# Side-chain changes in a nanobody against a DUF4258 domain protein

The starting design is a 117-residue nanobody (VHH) that has no reliably modelled position on its target, a DUF4258 domain-containing protein from Actinomycetota. All structures and binding effects described here are computed predictions, not experimental measurements.

Target sequence: MDDKRLSGYPDGGVVIAESARKHGVSDEDMVHAARHAIAEVGQGDRVLLIGAGLDGSLLEVVVLDPDTDPVIIHAMALRPKFYAYLPWGR

Starting nanobody: QVQLVESGGGLVQSGDSLRLSCTASGRTFGIRRTGWYRQAPGKRRELVADIGSSGKINYADSVKGRFTISRDNTKDTVYLQMNSLKPEDTAVYYCNAKAILSSEEYWGKGTQVTVSS

Folding the sequences together gives this model.
């Protein structure tokens, strides 16, 4: 099964695809970053969210179908090409 | 975390138009849908219209063709243009925003719309 669903409840049931785990970001870190995003870049059927993991390091997290059946499909350390989207303040 | 403030409600006559605004403040990232619900006395709260982060729009059947939802991201504001108003549109209209990846929802305090015959 390539896609996993957590417990089935929205707050505890964030859907994470196996592709999201390939860069070693834990499920807890990617969910925390996405739920506490400080920036977003939208495109079509997905959105890139920028937020901090639990240790404060910045992550990029991509969510497919954010309006309907959201699935985290990608997560990794924030790449330099996205630094321009960070807010002016620190 | 998100505060929603509605404006634009009031008393109008049947056939009139009215435009509601819902302005969001606070952390406005990570919202998957924003829209309008309404509740008349003694009735269940019902969806009127909502718009998703991708731009997908839903309308209740009872308002299709008369109401239009739109969004201005530069102002963090969602509008509901209500045309051809009927007495059955009388209700408190609530702005609602649904968070991405959680069950969290945010509600405004509501604005009264009253349509007299």
């Amino acid at each position: 099964m390539d896609d996993k669903r957590l417990s089935g409840y929205p707050d505890g049931g964030v859907v994470i695809a196996e592709s999201a785990r390939k860069h070693g970001v834990s499920d807890e870190d990617m969910v925390h970053a996405a739920r506490h995003a400080i920036a977003e870049v939208g495109q079509g059927d997905r959105v890139l969210l920028i937020g901090a993991g639990l240790d404060g390091s910045l992550l990029e997290v991509v969510v497919l179908d954010p309006d309907t059946d959201p699935v985290i499909i990608h997560a990794m350390a924030l790449r330099p090409k996205f630094y321009a989207y960070l807010p002016w303040g620190r | 975390q998100v505060q929603l403030v509605e404006s634009g409600g009031g008393l109008v006559q049947s056939g009139d138009s009215l435009r509601l605004s819902c302005t969001a403040s606070g952390r406005t990232f990570g919202i998957r849908r924003t829209g309008w619900y309404r509740q008349a006395p003694g009735k269940r709260r019902e969806l009127v219209a909502d718009i998703g982060s991708s731009g997908k729009i839903n309308y209740a059947d009872s308002v299709k063709g008369r109401f239009t939802i739109s969004r201005d991201n530069t102002k963090d504001t969602v509008y509901l243009q209500m045309n051809s108003l009927k007495p059955e549109d009388t209700a408190v209209y609530y702005c609602n925003a649904k968070a991405i990846l959680s069950s969290e929802e945010y509600w405004g305090k509501g604005t009264q719309v009253t349509v007299s015959s």

Residues are numbered sequentially along each chain, not by an antibody scheme. Each design makes one change to the baseline, the best design up to that point.

## Gly55 to Asp

The first design replaces Gly55, in the nanobody's CDR2 loop, with Asp. The glycine has no assignable contacts. The predicted call is no real difference. The added carboxylate finds no dependable partner and the binder's placement stays uncertain, so the baseline keeps Gly55.

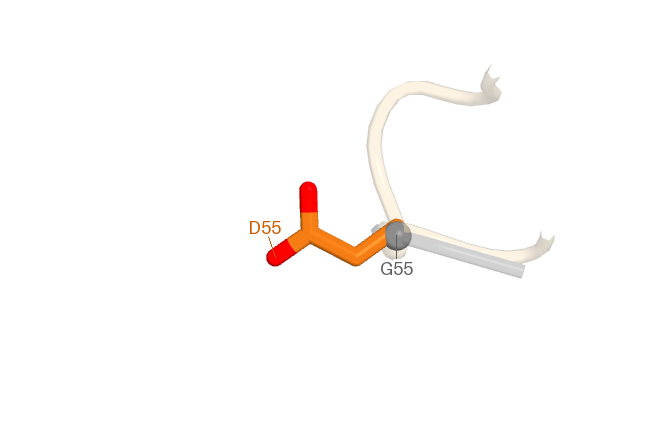
Gly55 to Asp, with no target residue near enough to draw; close-ups show the old side chain in gray, the new one in orange and target residues in blue. Each close-up shows one of several predicted models, with close polar atoms joined by dashes; the description keeps to bonds found in a majority of the models.

## Ser103 to Tyr

Ser103 in CDR3, which has no established partner, becomes Tyr. In the model, this change reduces binding. The complex remains ill-defined, so no contact explains the loss, although a large aromatic ring may be hard to accommodate here. Ser103 stays.

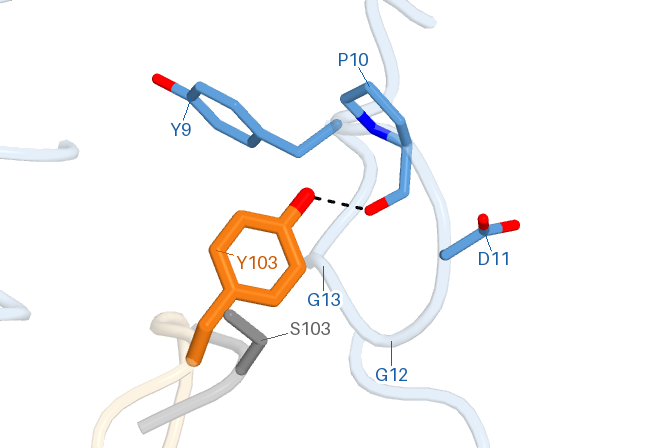
Ser103 to Tyr, with target residues Tyr9 through Gly13.

## Leu101 to Glu

Glu replaces Leu101, another CDR3 residue without reliable contacts. Should this change be adopted, the target is expected to be held more weakly. No clear binding mode emerges. Putting a charge in place of a hydrocarbon side chain may remove useful nonpolar surface, and the baseline retains Leu.

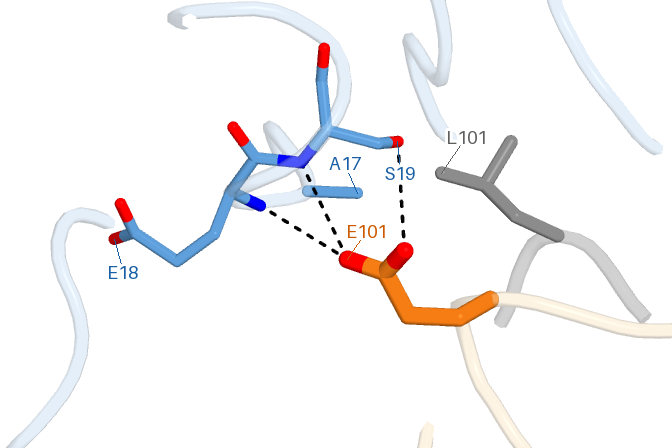
Leu101 to Glu, with the previous binder superimposed on the new pose and target residues Ala17, Glu18 and Ser19 drawn.

## Gly52 to Arg

Gly52 in CDR2, whose surroundings on the target are unresolved, becomes Arg. The prediction is worse binding. The binder still does not settle, leaving the cause open, but a long side chain could crowd a position that previously had none. The change is dropped.

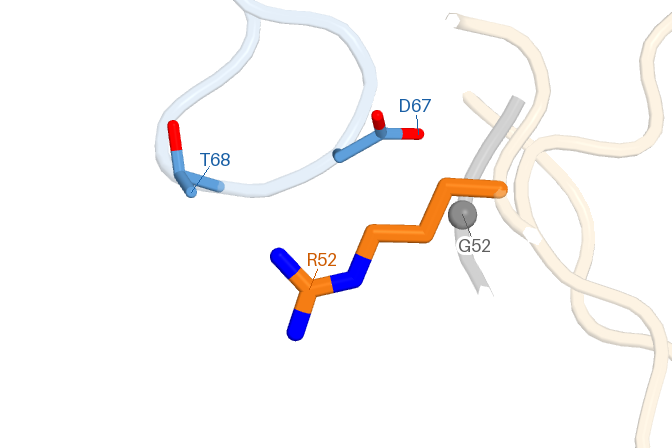
Gly52 to Arg, with target residues Asp67 and Thr68.

## Leu101 to Arg

This design puts a positive charge at position 101, where Leu has no defined partner. Its computed effect is to weaken binding, and the placement remains unreliable. Since both Glu and Arg do worse than Leu, the problem is plausibly charge of either sign. Leu101 is kept.

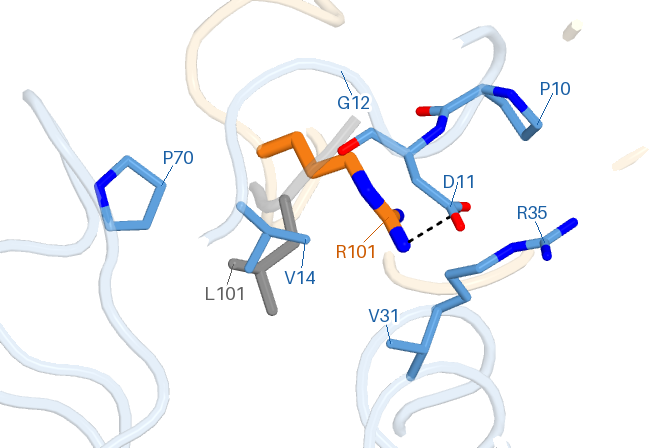
Leu101 to Arg, with target residues including Val14, Val31, Arg35 and Pro70.

## Ser103 to Ala

Changing Ser103 to Ala removes a hydroxyl with no known role at the interface. With Ala in place, the target is predicted to be held about equally tightly. Contacts still cannot be assigned, but the result suggests that the hydroxyl contributes little. The baseline is unchanged.

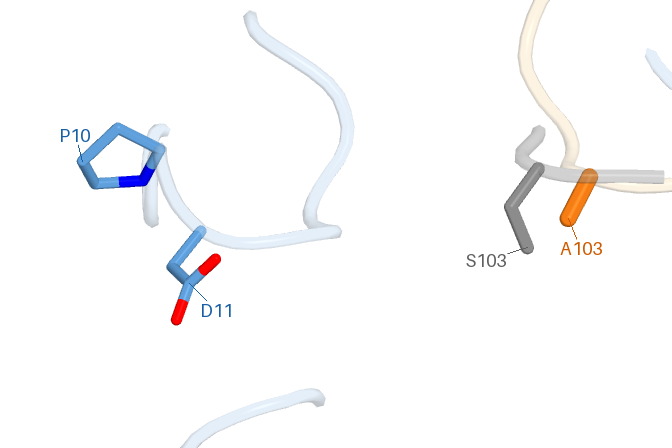
Ser103 to Ala, with target residues Pro10 and Asp11.

## Phe29 to Asn

In CDR1, Phe29 gives way to the smaller, polar Asn. The phenyl ring has no dependable contacts in the baseline. The modelled call is about the same.

Asn29 does take up a defined position, lying against target Ala37, Ile38 and Ala39 and hydrogen bonding to the Ile38 backbone. An amide suits exposed strand backbone, yet these contacts bring no clear advantage, and Phe29 remains.

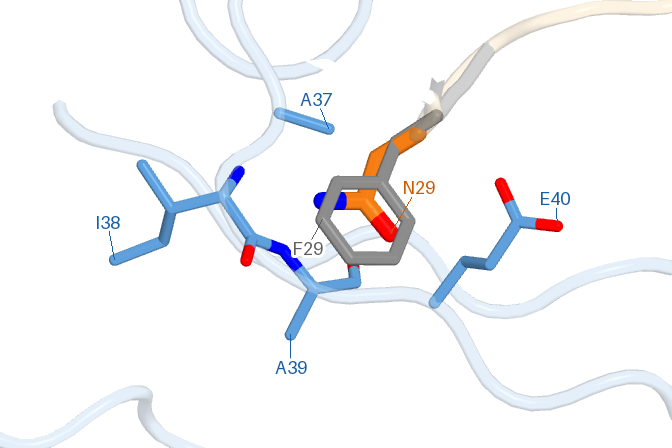
Phe29 to Asn, with target residues Ala37 through Glu40.

## Leu101 to Val

Leu101, still without assigned contacts, is shortened to Val. The change leaves predicted binding essentially as it was, and the complex stays uncertain. Val preserves the nonpolar character that Glu and Arg remove, which may be why it is tolerated. It is not carried forward.

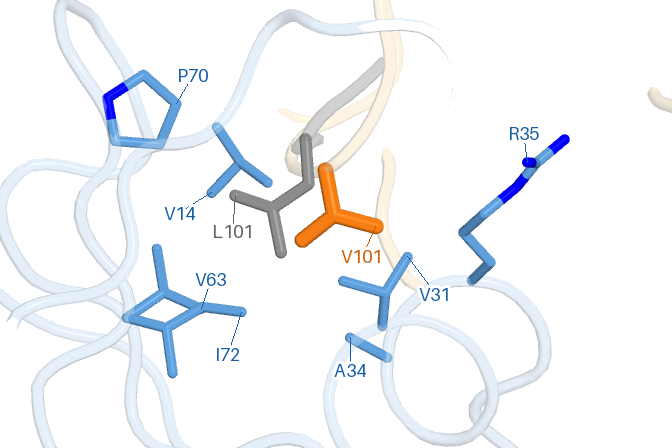
Leu101 to Val, with target residues including Ala34, Val63, Pro70 and Ile72.

## Leu101 to Phe

The same unplaced leucine is enlarged to Phe. Should Phe be adopted, the modelled hold on the target would be about as tight as before. No reliable contacts appear. Taken together, the variants suggest that hydrophobicity matters more than exact size at position 101. The baseline keeps Leu.

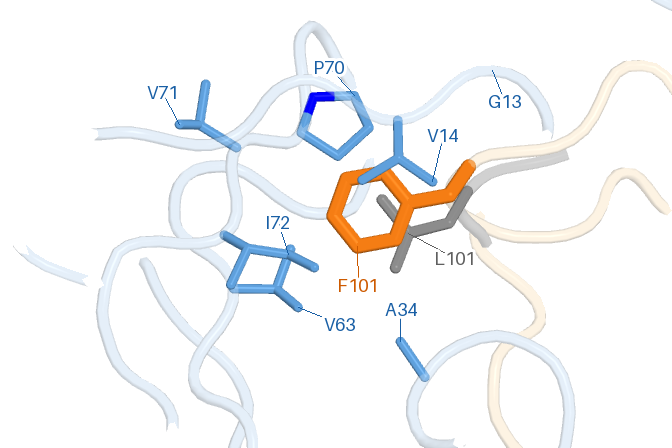
Leu101 to Phe, with target residues including Val14, Ala34, Val63 and Ile72.

## Ile100 to Ala

The neighboring CDR3 residue, Ile100, also lacks firm contacts and is trimmed to Ala. The computed verdict is worse. With the binder's position still in doubt, a loss of nonpolar bulk is only a tentative explanation. Ile100 is retained.

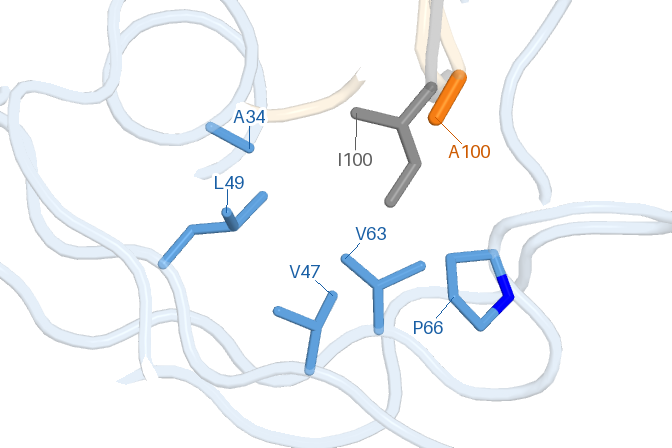
Ile100 to Ala, with target residues Ala34, Val47, Leu49, Val63 and Pro66.

## Ser103 to Leu

Leu replaces Ser103, which has no identified target neighbor. This change lowers predicted binding and leaves the complex unresolved. Because Leu and Tyr both do worse while Ala is neutral, the position appears to prefer a small side chain. Ser103 stays.

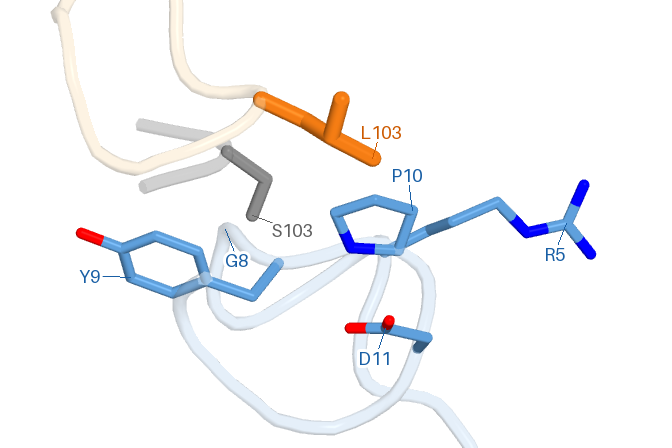
Ser103 to Leu, with target residues Arg5 and Gly8 through Asp11.

## Ser53 to Asn

Ser53 in CDR2, likewise without dependable contacts, becomes Asn. With this change, the target is expected to be held more tightly.

The binder now has a defined placement. The Asn53 side chain hydrogen bonds to target Glu40 and rests against Pro66, while its backbone hydrogen bonds to Asp67. The amide reaches farther than the serine hydroxyl, which probably helps it link the target's Glu40 strand with the Pro66 loop. This design becomes the baseline.

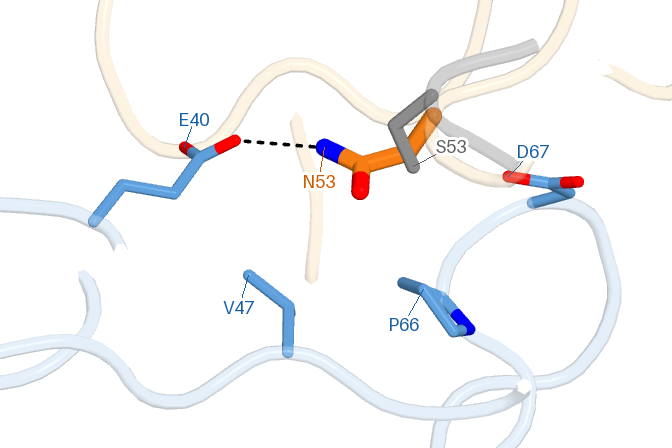
Ser53 to Asn, with target residues Glu40, Val47, Pro66 and Asp67.

## Arg32 to Lys

On the Asn53 baseline, Arg32 in CDR1 becomes Lys. The arginine lies against target Asp67 and hydrogen bonds to its backbone. The predicted call is better.

Lys32 still contacts Asp67, adds contact with Pro70 and makes its hydrogen bond to the Thr68 backbone instead. Binder Leu101 also gains contact with target Ala34. The positive charge is conserved, so the gain likely comes from the slimmer side chain fitting this loop better. Lys32 joins Asn53 in the baseline.

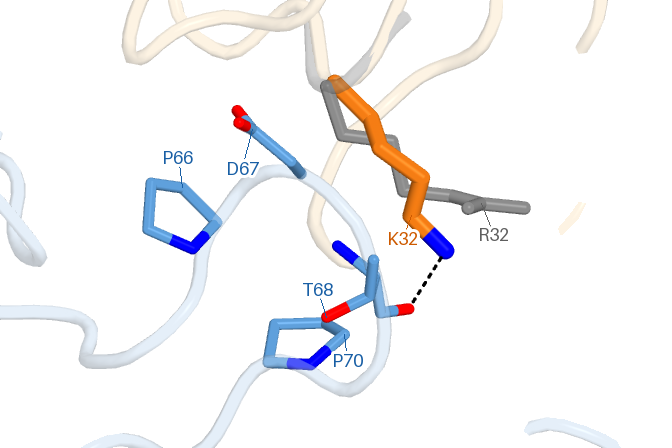
Arg32 to Lys, with target residues Pro66, Asp67, Thr68 and Pro70.

## Ser54 to Arg

Ser54 in CDR2 hydrogen bonds to target Asp67 through both its hydroxyl and its backbone, and this design changes it to Arg. The effect is a large boost in predicted binding.

Arg54 keeps the backbone bond to Asp67, lies along target Gly42, Pro66 and Asp67, and hydrogen bonds to the backbones of Gly44 and Arg46. Its length and its several hydrogen bond donors probably let it anchor to a turn that serine cannot reach.

The rest of the interface adjusts. Binder Arg33 gains a hydrogen bond to the target's Asp67 backbone, and the binder's Gly55 backbone bonds to Asp67 as the Asn53 backbone lets go of it. Binder Lys32 trades contact with target Pro70 for Thr68, and binder Leu101 loses contact with target Val63. Arg54 is carried forward alongside Lys32 and Asn53.

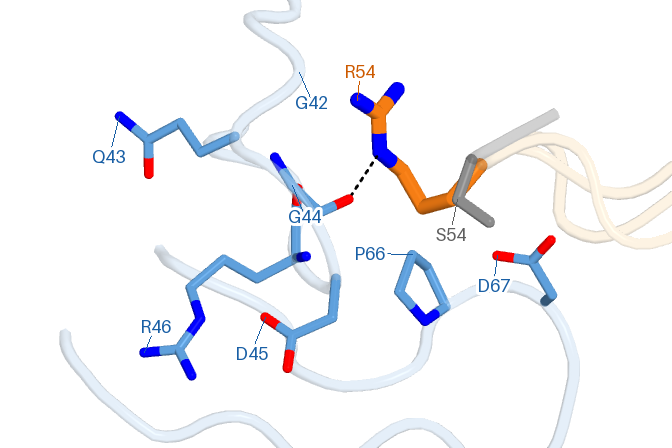
Ser54 to Arg, with target residues Gly42 through Arg46, Pro66 and Asp67.

## Lys32 to Arg

This design restores Arg at position 32, now in the presence of Arg54. The baseline lysine contacts target Asp67 and Thr68 and hydrogen bonds to the Thr68 backbone. Should the reversal be adopted, the target is predicted to be held more weakly.

Arg32 only grazes target Pro66, Asp67 and Thr68, and the hydrogen bond is gone. The binder's Asn53 backbone regains its bond to Asp67 and its Ile100 meets target Val63, but these do not compensate. Lys is thus preferred in two backgrounds, probably for its shape, and is kept.

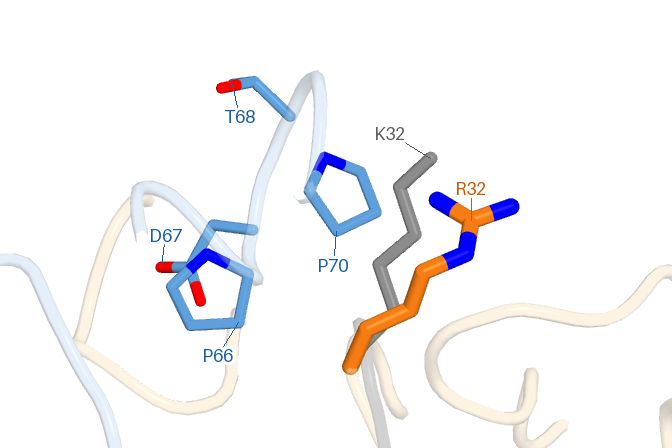
Lys32 to Arg, with target residues Pro66, Asp67, Thr68 and Pro70.

## Gly52 to Thr

Gly52, which makes only marginal contact with target Asp67, becomes Thr. The modelled call is far worse, and the binder no longer has a reliable placement.

A branched side chain may crowd Asp67 or distort the CDR2 backbone just ahead of Asn53 and Arg54. Either reading fits the earlier loss with Arg at this position. A residue with little direct contact can therefore still matter greatly, and Gly52 stays.

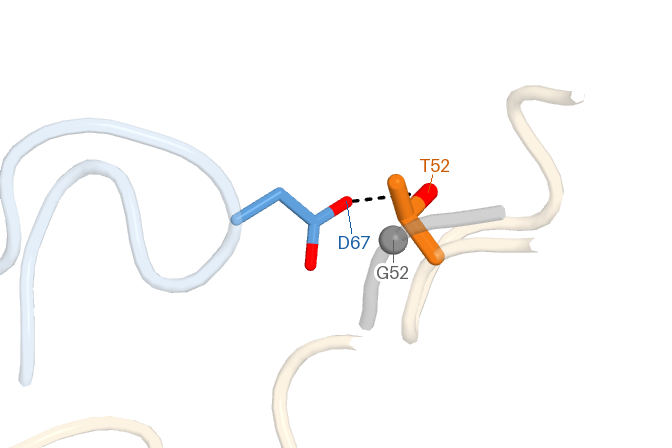
Gly52 to Thr, with target residue Asp67.

## Arg54 to Lys

Lys replaces Arg54, which contacts target Gly42, Pro66 and Asp67, bonds to the Gly44 and Arg46 backbones, and bonds through its own backbone to Asp67. The change reduces computed binding.

Lys54 keeps the same hydrogen bond partners and the contacts with Pro66 and Asp67, but lies against Arg46 instead of Gly42. So small a shift does not fully explain the loss. The flat guanidinium group may span the two backbone acceptors better than a single ammonium group does. The baseline keeps Arg54.

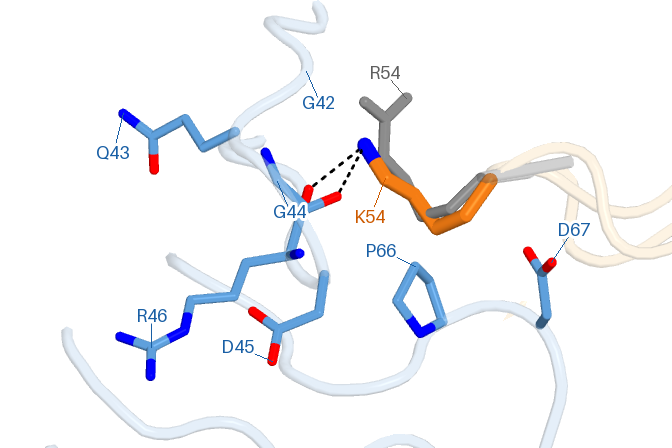
Arg54 to Lys, with target residues Gly42 through Arg46, Pro66 and Asp67.

## Asn53 to Pro

Asn53, which hydrogen bonds to target Glu40 and rests against Pro66, becomes Pro. With Pro in place, the expected hold on the target is weaker.

Pro53 touches target Pro66 and Asp67 but cannot donate a hydrogen bond to Glu40. Binder Phe29 also loses contact with target Ala37, Ala39 and Glu40. New contacts from binder Ile31 to target Glu40 and from binder Ser102 to target Arg35 do not make up the difference. The Glu40 bond may help hold CDR1 against the strand, so Asn53 is retained.

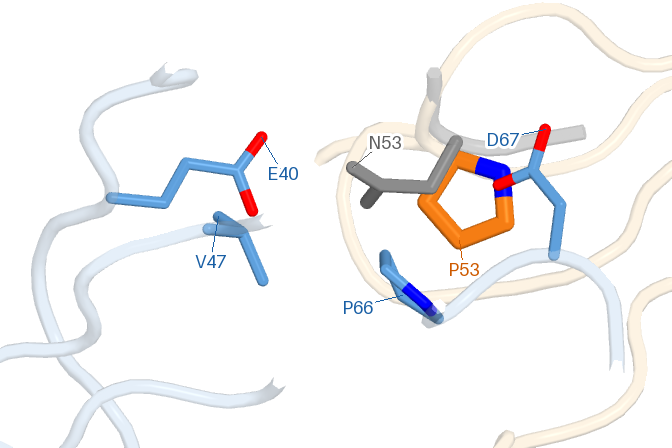
Asn53 to Pro, with target residues Glu40, Val47, Pro66 and Asp67.

## Ile31 to Leu

Ile31 in CDR1, which just brushes target Glu40, is exchanged for its isomer Leu. The predicted call is no appreciable difference.

Leu31 makes no consistent target contact, while binder Asn53 gains contact with target Val47 and a backbone hydrogen bond to Asp67. Position 31 appears peripheral enough to accept either shape, and the baseline keeps Ile.

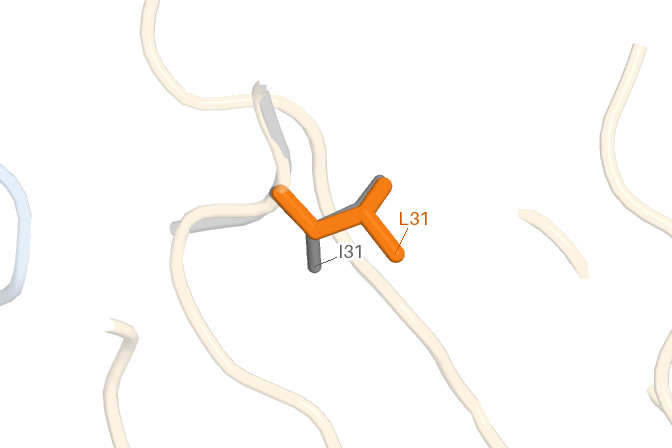
Ile31 to Leu, with no target residue near enough to draw.

## The best design

The best design carries Arg32 to Lys, Ser53 to Asn and Ser54 to Arg. Its predicted binding is far better than that of the starting nanobody, and its interface is modelled with confidence.

Final nanobody: QVQLVESGGGLVQSGDSLRLSCTASGRTFGIKRTGWYRQAPGKRRELVADIGNRGKINYADSVKGRFTISRDNTKDTVYLQMNSLKPEDTAVYYCNAKAILSSEEYWGKGTQVTVSS

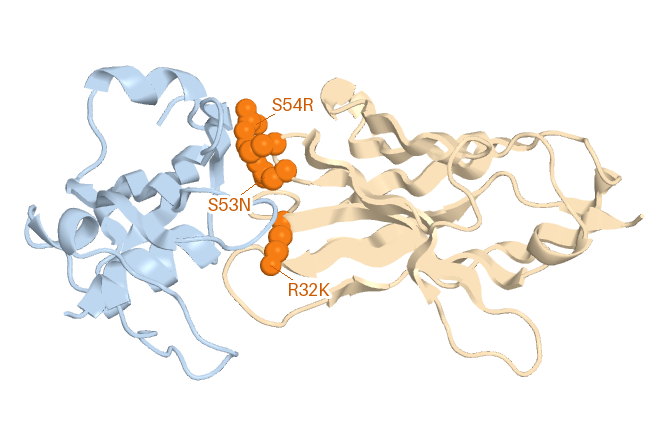
The whole final complex, with the target in pale blue, the binder in pale orange and the side chains that differ from the start as orange spheres.

## What the target wants from a binder

The predictions favor a binder that surrounds the target's Pro66 to Thr68 loop and ties it to the nearby strands with hydrogen bonds, many involving backbone atoms. In CDR2, they favor Asn53 to reach target Glu40 and Arg54 to reach the Gly44 and Arg46 backbones. The backbones of binder Arg54, Gly55 and Lys56 all bond to target Asp67. In CDR1, Lys32 and Arg33 engage the same loop through the Thr68 and Asp67 backbones, while Phe29 covers target Ala37 through Glu40 and the Gly30 backbone bonds to Glu40.

CDR3 supplies nonpolar contact, with Ile100 against target Pro66 and Pro70, and Leu101 against Ala34 and Ile72 with a backbone bond to Arg35. The predictions favor bulk at binder position 100, a hydrophobic residue at 101 and a small one at 103, although these were probed only while the binder's placement was uncertain.

The models disfavor adding a side chain at binder position 52, Pro at 53, charge at 101 and bulk at 103. They also argue against treating Lys and Arg as interchangeable, since position 32 prefers Lys and position 54 prefers Arg.